# Antibody swaps against the molybdopterin synthase sulfur carrier subunit

A glutamate on a short helix sits at the center of this site on the molybdopterin synthase sulfur carrier subunit, within reach of both chains of an antibody Fv. All structures and binding effects here are computed, not measured.

Target: MDDLGSDIKAVKIKLLFFGSLAESMGEREIEVVLSKGTTISQLLDRFQLSDIVNNGVKVAINGEIIQNHGEIIADSSEVAFLPPFSGG

Starting Fv: VH: QVQLVQSGAEVKKPGSSVKVSCKASGYTFSQANINWVRQAPGQGLEYLGIINLLLDYTNYNEKFKGRVTITADKSTSTAYMELSSLRSEDTAVYYCARSAIFGDPSTYGLGVWGQGTMVTVSS VL: DVVMTQSPLSLPVTLGQPASISCRSSQSLVDYDGDNLLYWFQQRPGQSPRRLIYQASNRDSGVPDRFSGSGSGTDFTLKISRVEAEDVGVYYCMQSLEQPYTFGQGTKLEIK

Numbering runs sequentially along each chain. Binder residues carry VH or VL; all others, including that glutamate, E23, are the target's.

## Mutant 1

The swaps are N to K at VH 33, Y to W at VH 57 and Y to T at VL 32. According to the prediction, this mutant binds worse than the starting design.

Originally, VH N33 hydrogen-bonds to the target's S24 backbone, VH Y57 lies against E27 and I30, and VL Y32 covers F18, G19, L82 and P83. The mutant has no reliable pose, and no single swap can be blamed.

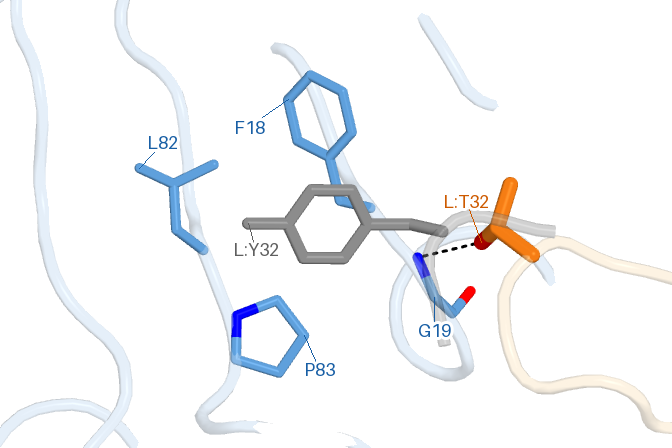
VL Y32 (gray) to T (orange), with target F18, G19, L82 and P83 (blue). Only one of the repeated predictions is pictured each time, with dashes for its possible hydrogen bonds; only those that persist from model to model count as bonds in the text.

## Mutant 2

N to D at VH 33, I to A at VH 50 and L to H at VL 97, versus the start: predicted weaker.

VH I50 only grazes target G26, while VL L97 holds R28 through packing and a backbone hydrogen bond. Aspartate at VH 33 may suit this acidic neighborhood poorly, but the new pose is too uncertain to tell.

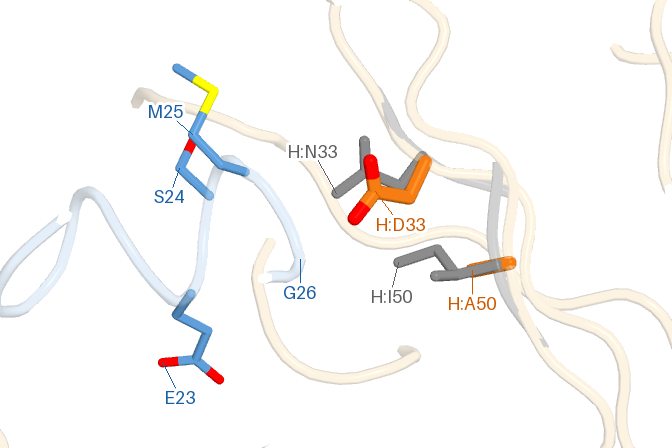
VH N33 to D and VH I50 to A, overlaid on the earlier pose, with target E23 through G26.

## Mutant 3

Computed affinity after Y to M at VH 57: reduced.

This CDR-H2 tyrosine spans target E27 and I30. A flexible methionine may replace that flat surface poorly, although the mutant cannot be placed with confidence.

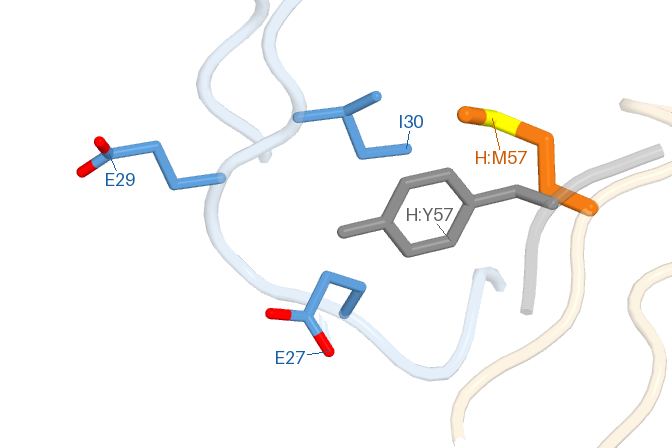
VH Y57 to M, with target E27, E29 and I30.

## Mutant 4

With F to L at VH 102, Y to V at VH 108 and Y to W at VL 32, the Fv is predicted to bind worse than the start.

In CDR-H3, VH F102 meets target L21, S24, I52 and V57, and VH Y108 rests on S20 and E23. Both rings go while the one at VL 32 grows. Their effects are inseparable, and no dependable pose emerges.

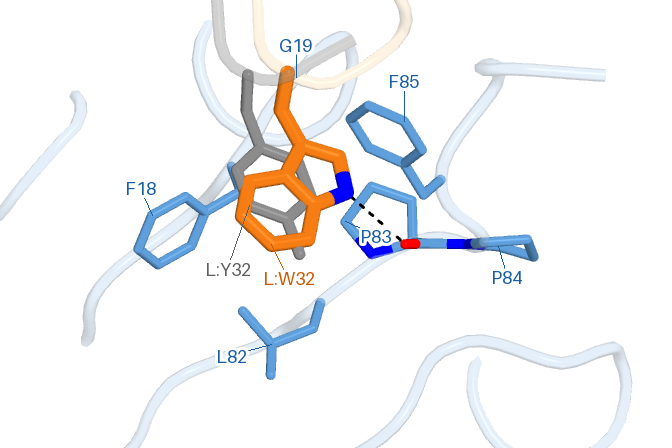
VL Y32 to W, with target F18, G19 and L82 through F85.

## Mutant 5

Q to S at VH 31, versus the start: about equivalent in the prediction.

Neither side chain touches the target steadily, which fits a neutral result despite contact shifts elsewhere. The start remains the best design so far.

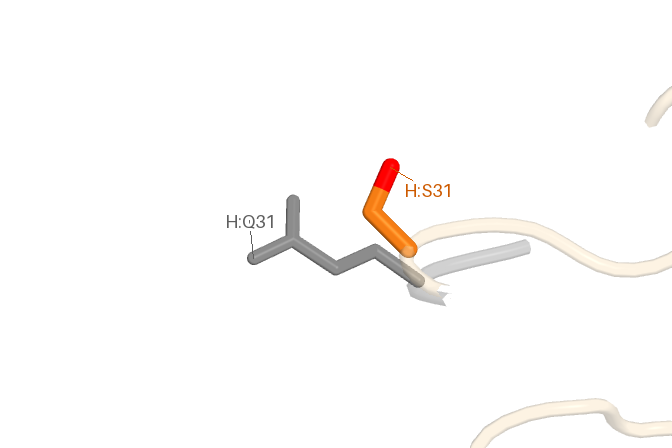
VH Q31 to S, with no target residue close enough to draw.

## Mutant 6

Predicted affinity after A to L at VH 100: greatly improved. The swap is carried forward.

The alanine sits against target S24, yet the leucine hardly reaches it, so direct contact does not explain the gain. VH I101 now forms a backbone hydrogen bond to S24 and leans on M25, and VH Q31 bonds to Q48. Meanwhile VH F102 gives up L21 and its bond to S24, and VH L55 leaves M25. The added bulk may reseat CDR-H3 along the helix.

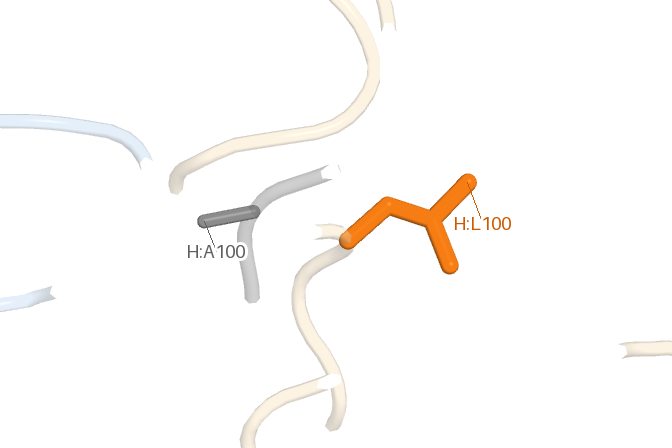
VH A100 to L, with the old binder overlaid on the new pose and no target residue close enough to draw.

## Mutant 7

The mutant with Y to I at VH 57 is expected to bind worse than the best design so far.

Isoleucine keeps target I30 but loses E27. Together with the methionine result, this suggests that hydrophobicity alone cannot replace the tyrosine ring.

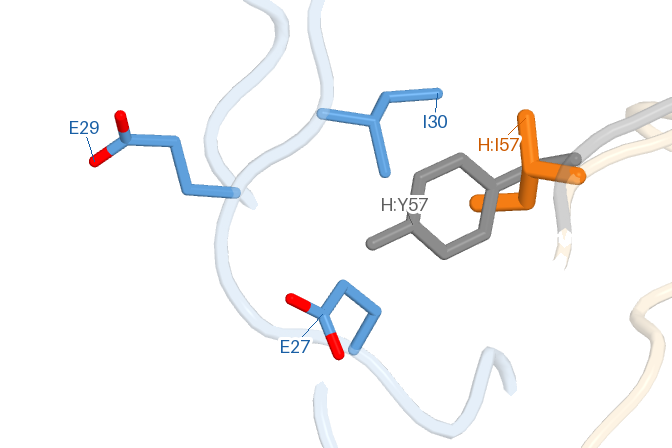
VH Y57 to I, with target E27, E29 and I30.

## Mutant 8

D to K at VL 33, versus the best design so far: modelled as weaker.

The CDR-L1 aspartate touches target G19 and accepts a hydrogen bond from the S20 backbone; lysine merely brushes S20. Exposed amides at the start of a helix generally favor a short, negative acceptor, which may explain the loss.

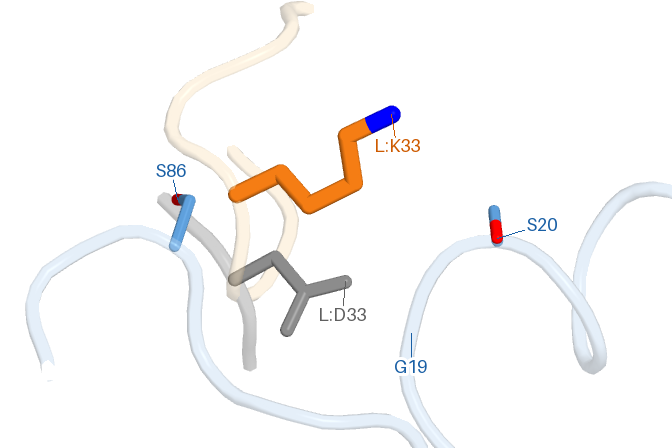
VL D33 to K, with target G19, S20 and S86.

## Mutant 9

Expected affinity after F to N at VH 102: reduced.

The phenyl ring nestles against target Q48, L49 and I52. Asparagine offers only a backbone hydrogen bond to S24, while VH I101 loses its own. Losing nonpolar packing is the likely cost.

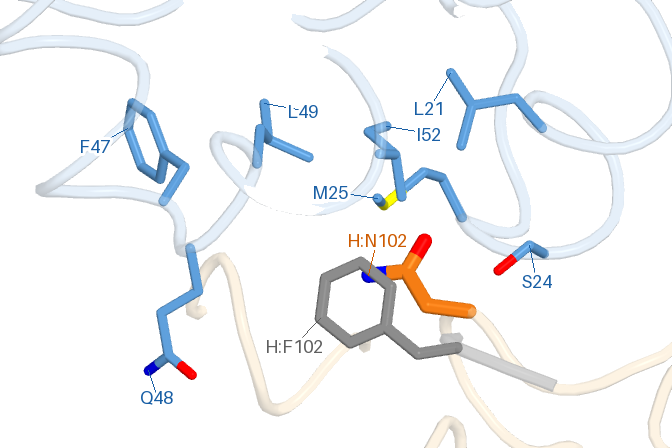
VH F102 to N, with target residues including S24, Q48, L49 and I52.

## Mutant 10

Three VH swaps come together: Q to S at 31, L to S at 100 and Y to D at 108. The prediction has this mutant binding far worse than the best design so far.

It discards the glutamine bonded to target Q48, the bulk at VH 100 and the ring over S20, E23 and S24. The aspartate might also repel E23, but there is no trustworthy pose to check.

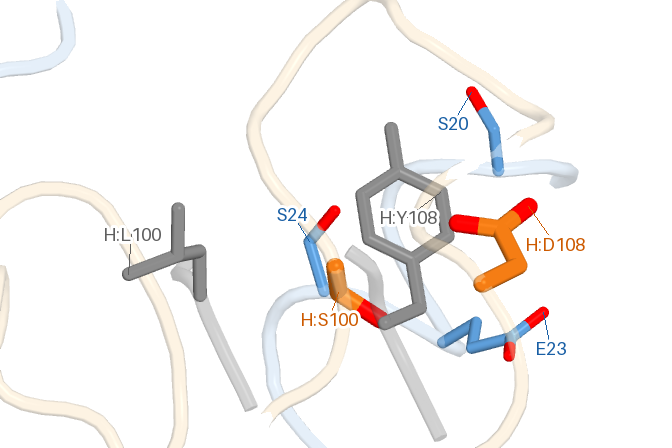
VH Y108 to D and VH L100 to S, with target S20, E23 and S24.

## Mutant 11

L to M at VH 55, S to R at VL 96 and L to Y at VL 97, versus the best design so far: predicted stronger. All three are kept.

VH M55 retains target F47 and trades F17 for M25 and I30. VL R96 hydrogen-bonds to the backbone of E23, a residue the serine only skims. VL Y97 preserves the backbone bond to R28 and adds packing there. Elsewhere, VL Q55 reaches E23 and VL Y101 bonds to the G26 backbone. Any of the swaps could contribute.

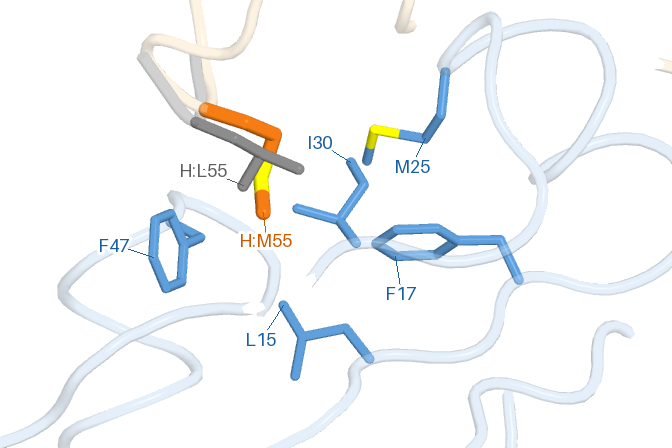
VH L55 to M, with target L15, F17, M25, I30 and F47.

## Mutant 12

Modelled affinity after Y to W at VH 108: reduced.

Tryptophan keeps target E23 and S24 and even adds S20, so the contacts do not account for the decline.

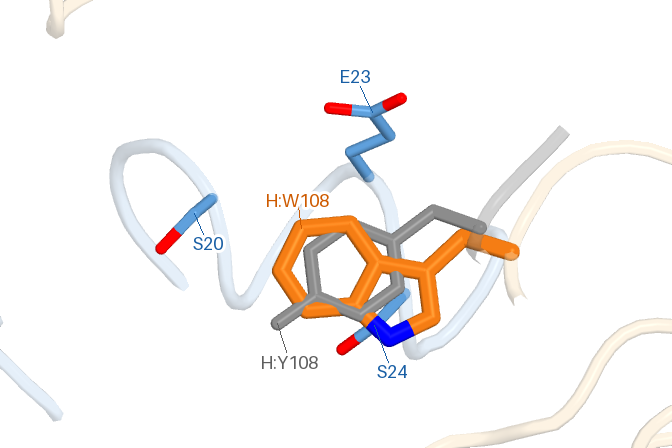
VH Y108 to W, with target S20, E23 and S24.

## Mutant 13

With L to I at VH 54, binding is computed to be worse than for the best design so far.

The side chain moves from target M25 and Q48 to F47. Since the two residues are isomers, branching next to the backbone probably matters more than size.

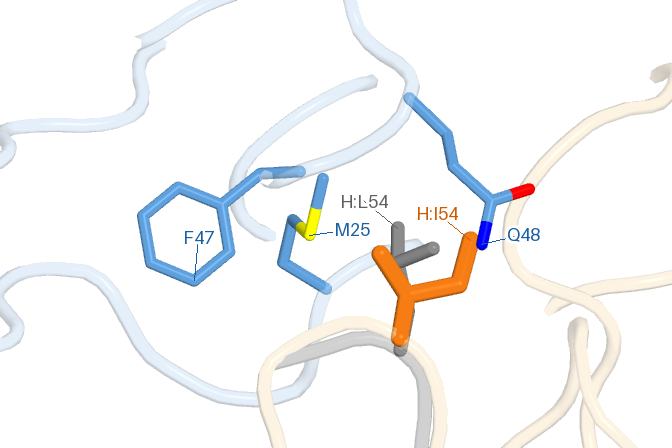
VH L54 to I, with target M25, F47 and Q48.

## Mutant 14

I to M at VH 50, Y to P at VH 57 and I to V at VH 101, versus the best design so far: predicted much weaker.

VH M50 settles onto target G26, and VH V101 preserves the S24 and M25 contacts. VH P57 keeps I30 but loses E27 and may distort CDR-H2. Earlier swaps at that position make proline the leading suspect, though it is not tested alone.

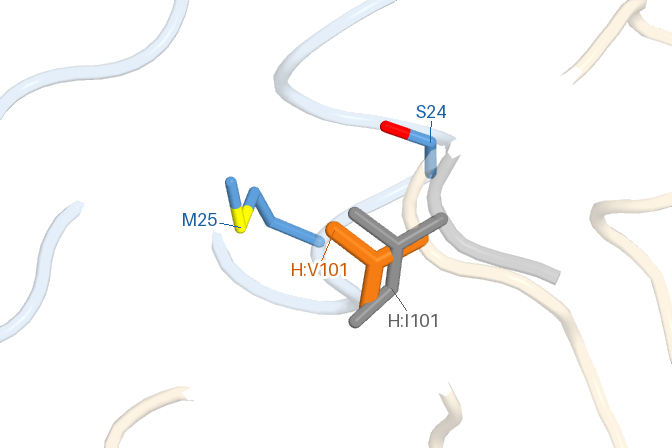
VH I101 to V, with target S24 and M25.

## Mutant 15

Predicted affinity after Y to M at VH 108: reduced.

Methionine still meets target E23 and S24. VL R96 gains a salt bridge to E23, while VL Q55 stops packing there. The contacts give no clear cause, but with tryptophan also falling short, tyrosine's particular shape may matter.

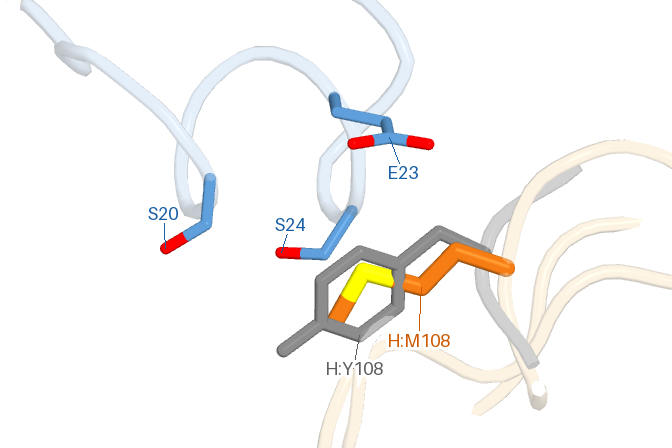
VH Y108 to M, with target S20, E23 and S24.

## Mutant 16

The swaps are L to V at VH 54, D to V at VL 33 and Y to N at VL 97. This mutant is predicted to bind far worse than the best design so far.

VH V54 shifts from target M25 and Q48 to F47, as isoleucine does. VL V33 keeps G19 and adds F85 and S86, but lacks the carboxylate. VL N97 exchanges packing on R28 for another hydrogen bond. The new contacts apparently cannot offset the combined losses.

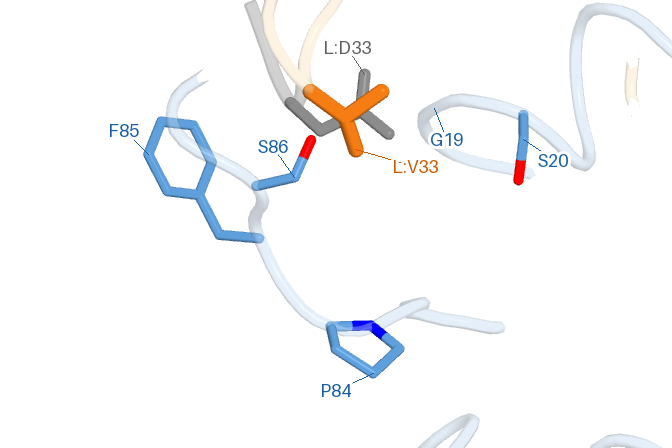
VL D33 to V, with target G19, S20, P84, F85 and S86.

## Mutant 17

D to V at VL 35, versus the best design so far: computed to be stronger. The swap is kept.

Neither residue contacts the target consistently, but their neighbors change. VL D31 gains a hydrogen bond to the G19 backbone, VL D33 gains one to S20, and VL Y32 trades G19 for P83. Farther away, VH L54 loses M25. Removing a charge from aspartate-rich CDR-L1 may let the loop settle more favorably.

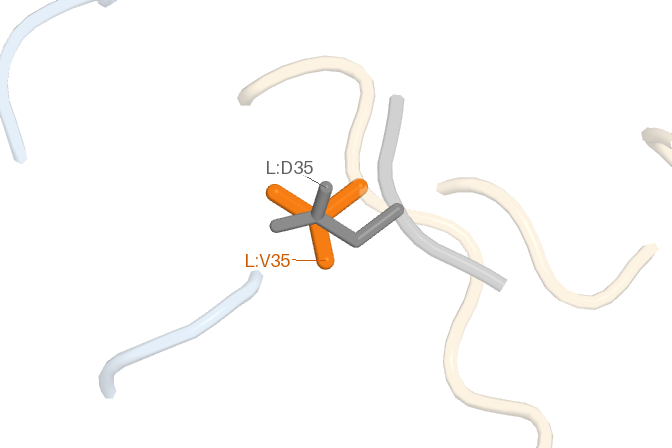
VL D35 to V, with no target residue close enough to draw.

## Mutant 18

Expected affinity after L to W at VH 54, L to F at VH 100 and D to G at VL 33: sharply reduced.

Glycine removes the side chain that bonds to target S20 and touches G19 and P83. The larger rings may crowd the interface near Q48 and S24. Without a credible pose, both explanations remain tentative.

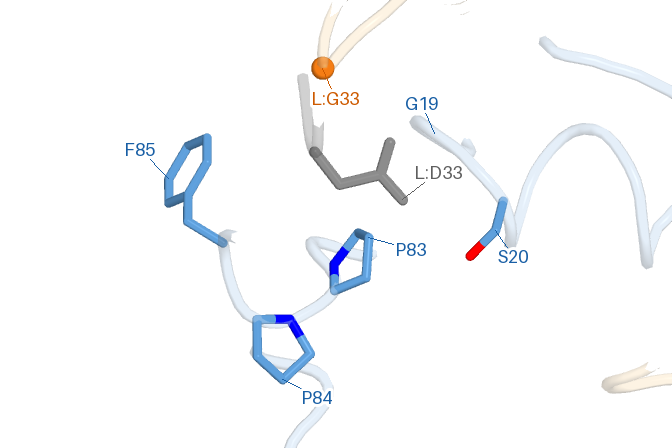
VL D33 to G, with target G19, S20 and P83 through F85.

## What this target wants

The best design overall is mutant 17, predicted to bind far better than the start. It carries VH M55, VH L100, VL V35, VL R96 and VL Y97.

Final Fv: VH: QVQLVQSGAEVKKPGSSVKVSCKASGYTFSQANINWVRQAPGQGLEYLGIINLLMDYTNYNEKFKGRVTITADKSTSTAYMELSSLRSEDTAVYYCARSLIFGDPSTYGLGVWGQGTMVTVSS VL: DVVMTQSPLSLPVTLGQPASISCRSSQSLVDYDGVNLLYWFQQRPGQSPRRLIYQASNRDSGVPDRFSGSGSGTDFTLKISRVEAEDVGVYYCMQRYEQPYTFGQGTKLEIK

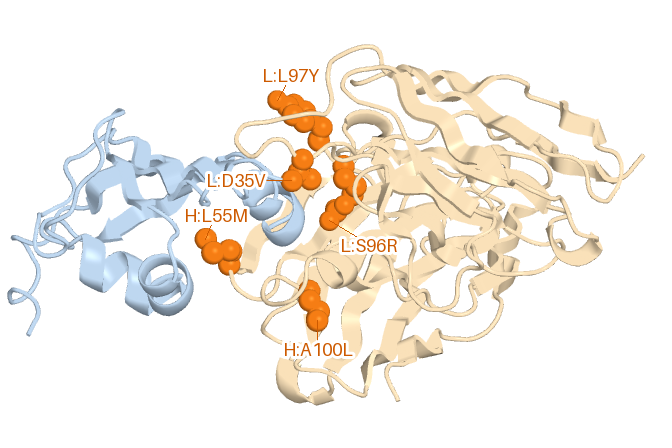
The final complex, with the target pale blue, the binder pale orange and side chains that differ from the start as orange spheres.

The predictions favor a polar center surrounded by shape-matched packing. VL Y39, VL Q55 and VL R96 hydrogen-bond to target E23, while VH N33, VH N52, VL Q99 and VL Y101 engage the backbone from S24 to G26.

Around that center, they favor tyrosine at VH 57 across E27 and I30, tyrosine at VH 108 on the helix, phenylalanine at VH 102 against L49 and I52, leucine at VH 54 beside Q48, and aspartate at VL 33 for S20. VH M55, VL R96 and VL Y97 are supported as a set. Leucine at VH 100 and valine at VL 35 appear to help indirectly, through their loops.

The predictions disfavor replacing either of those VH tyrosines, a beta-branched residue at VH 54, a small polar one at VH 102, and lysine at VL 33.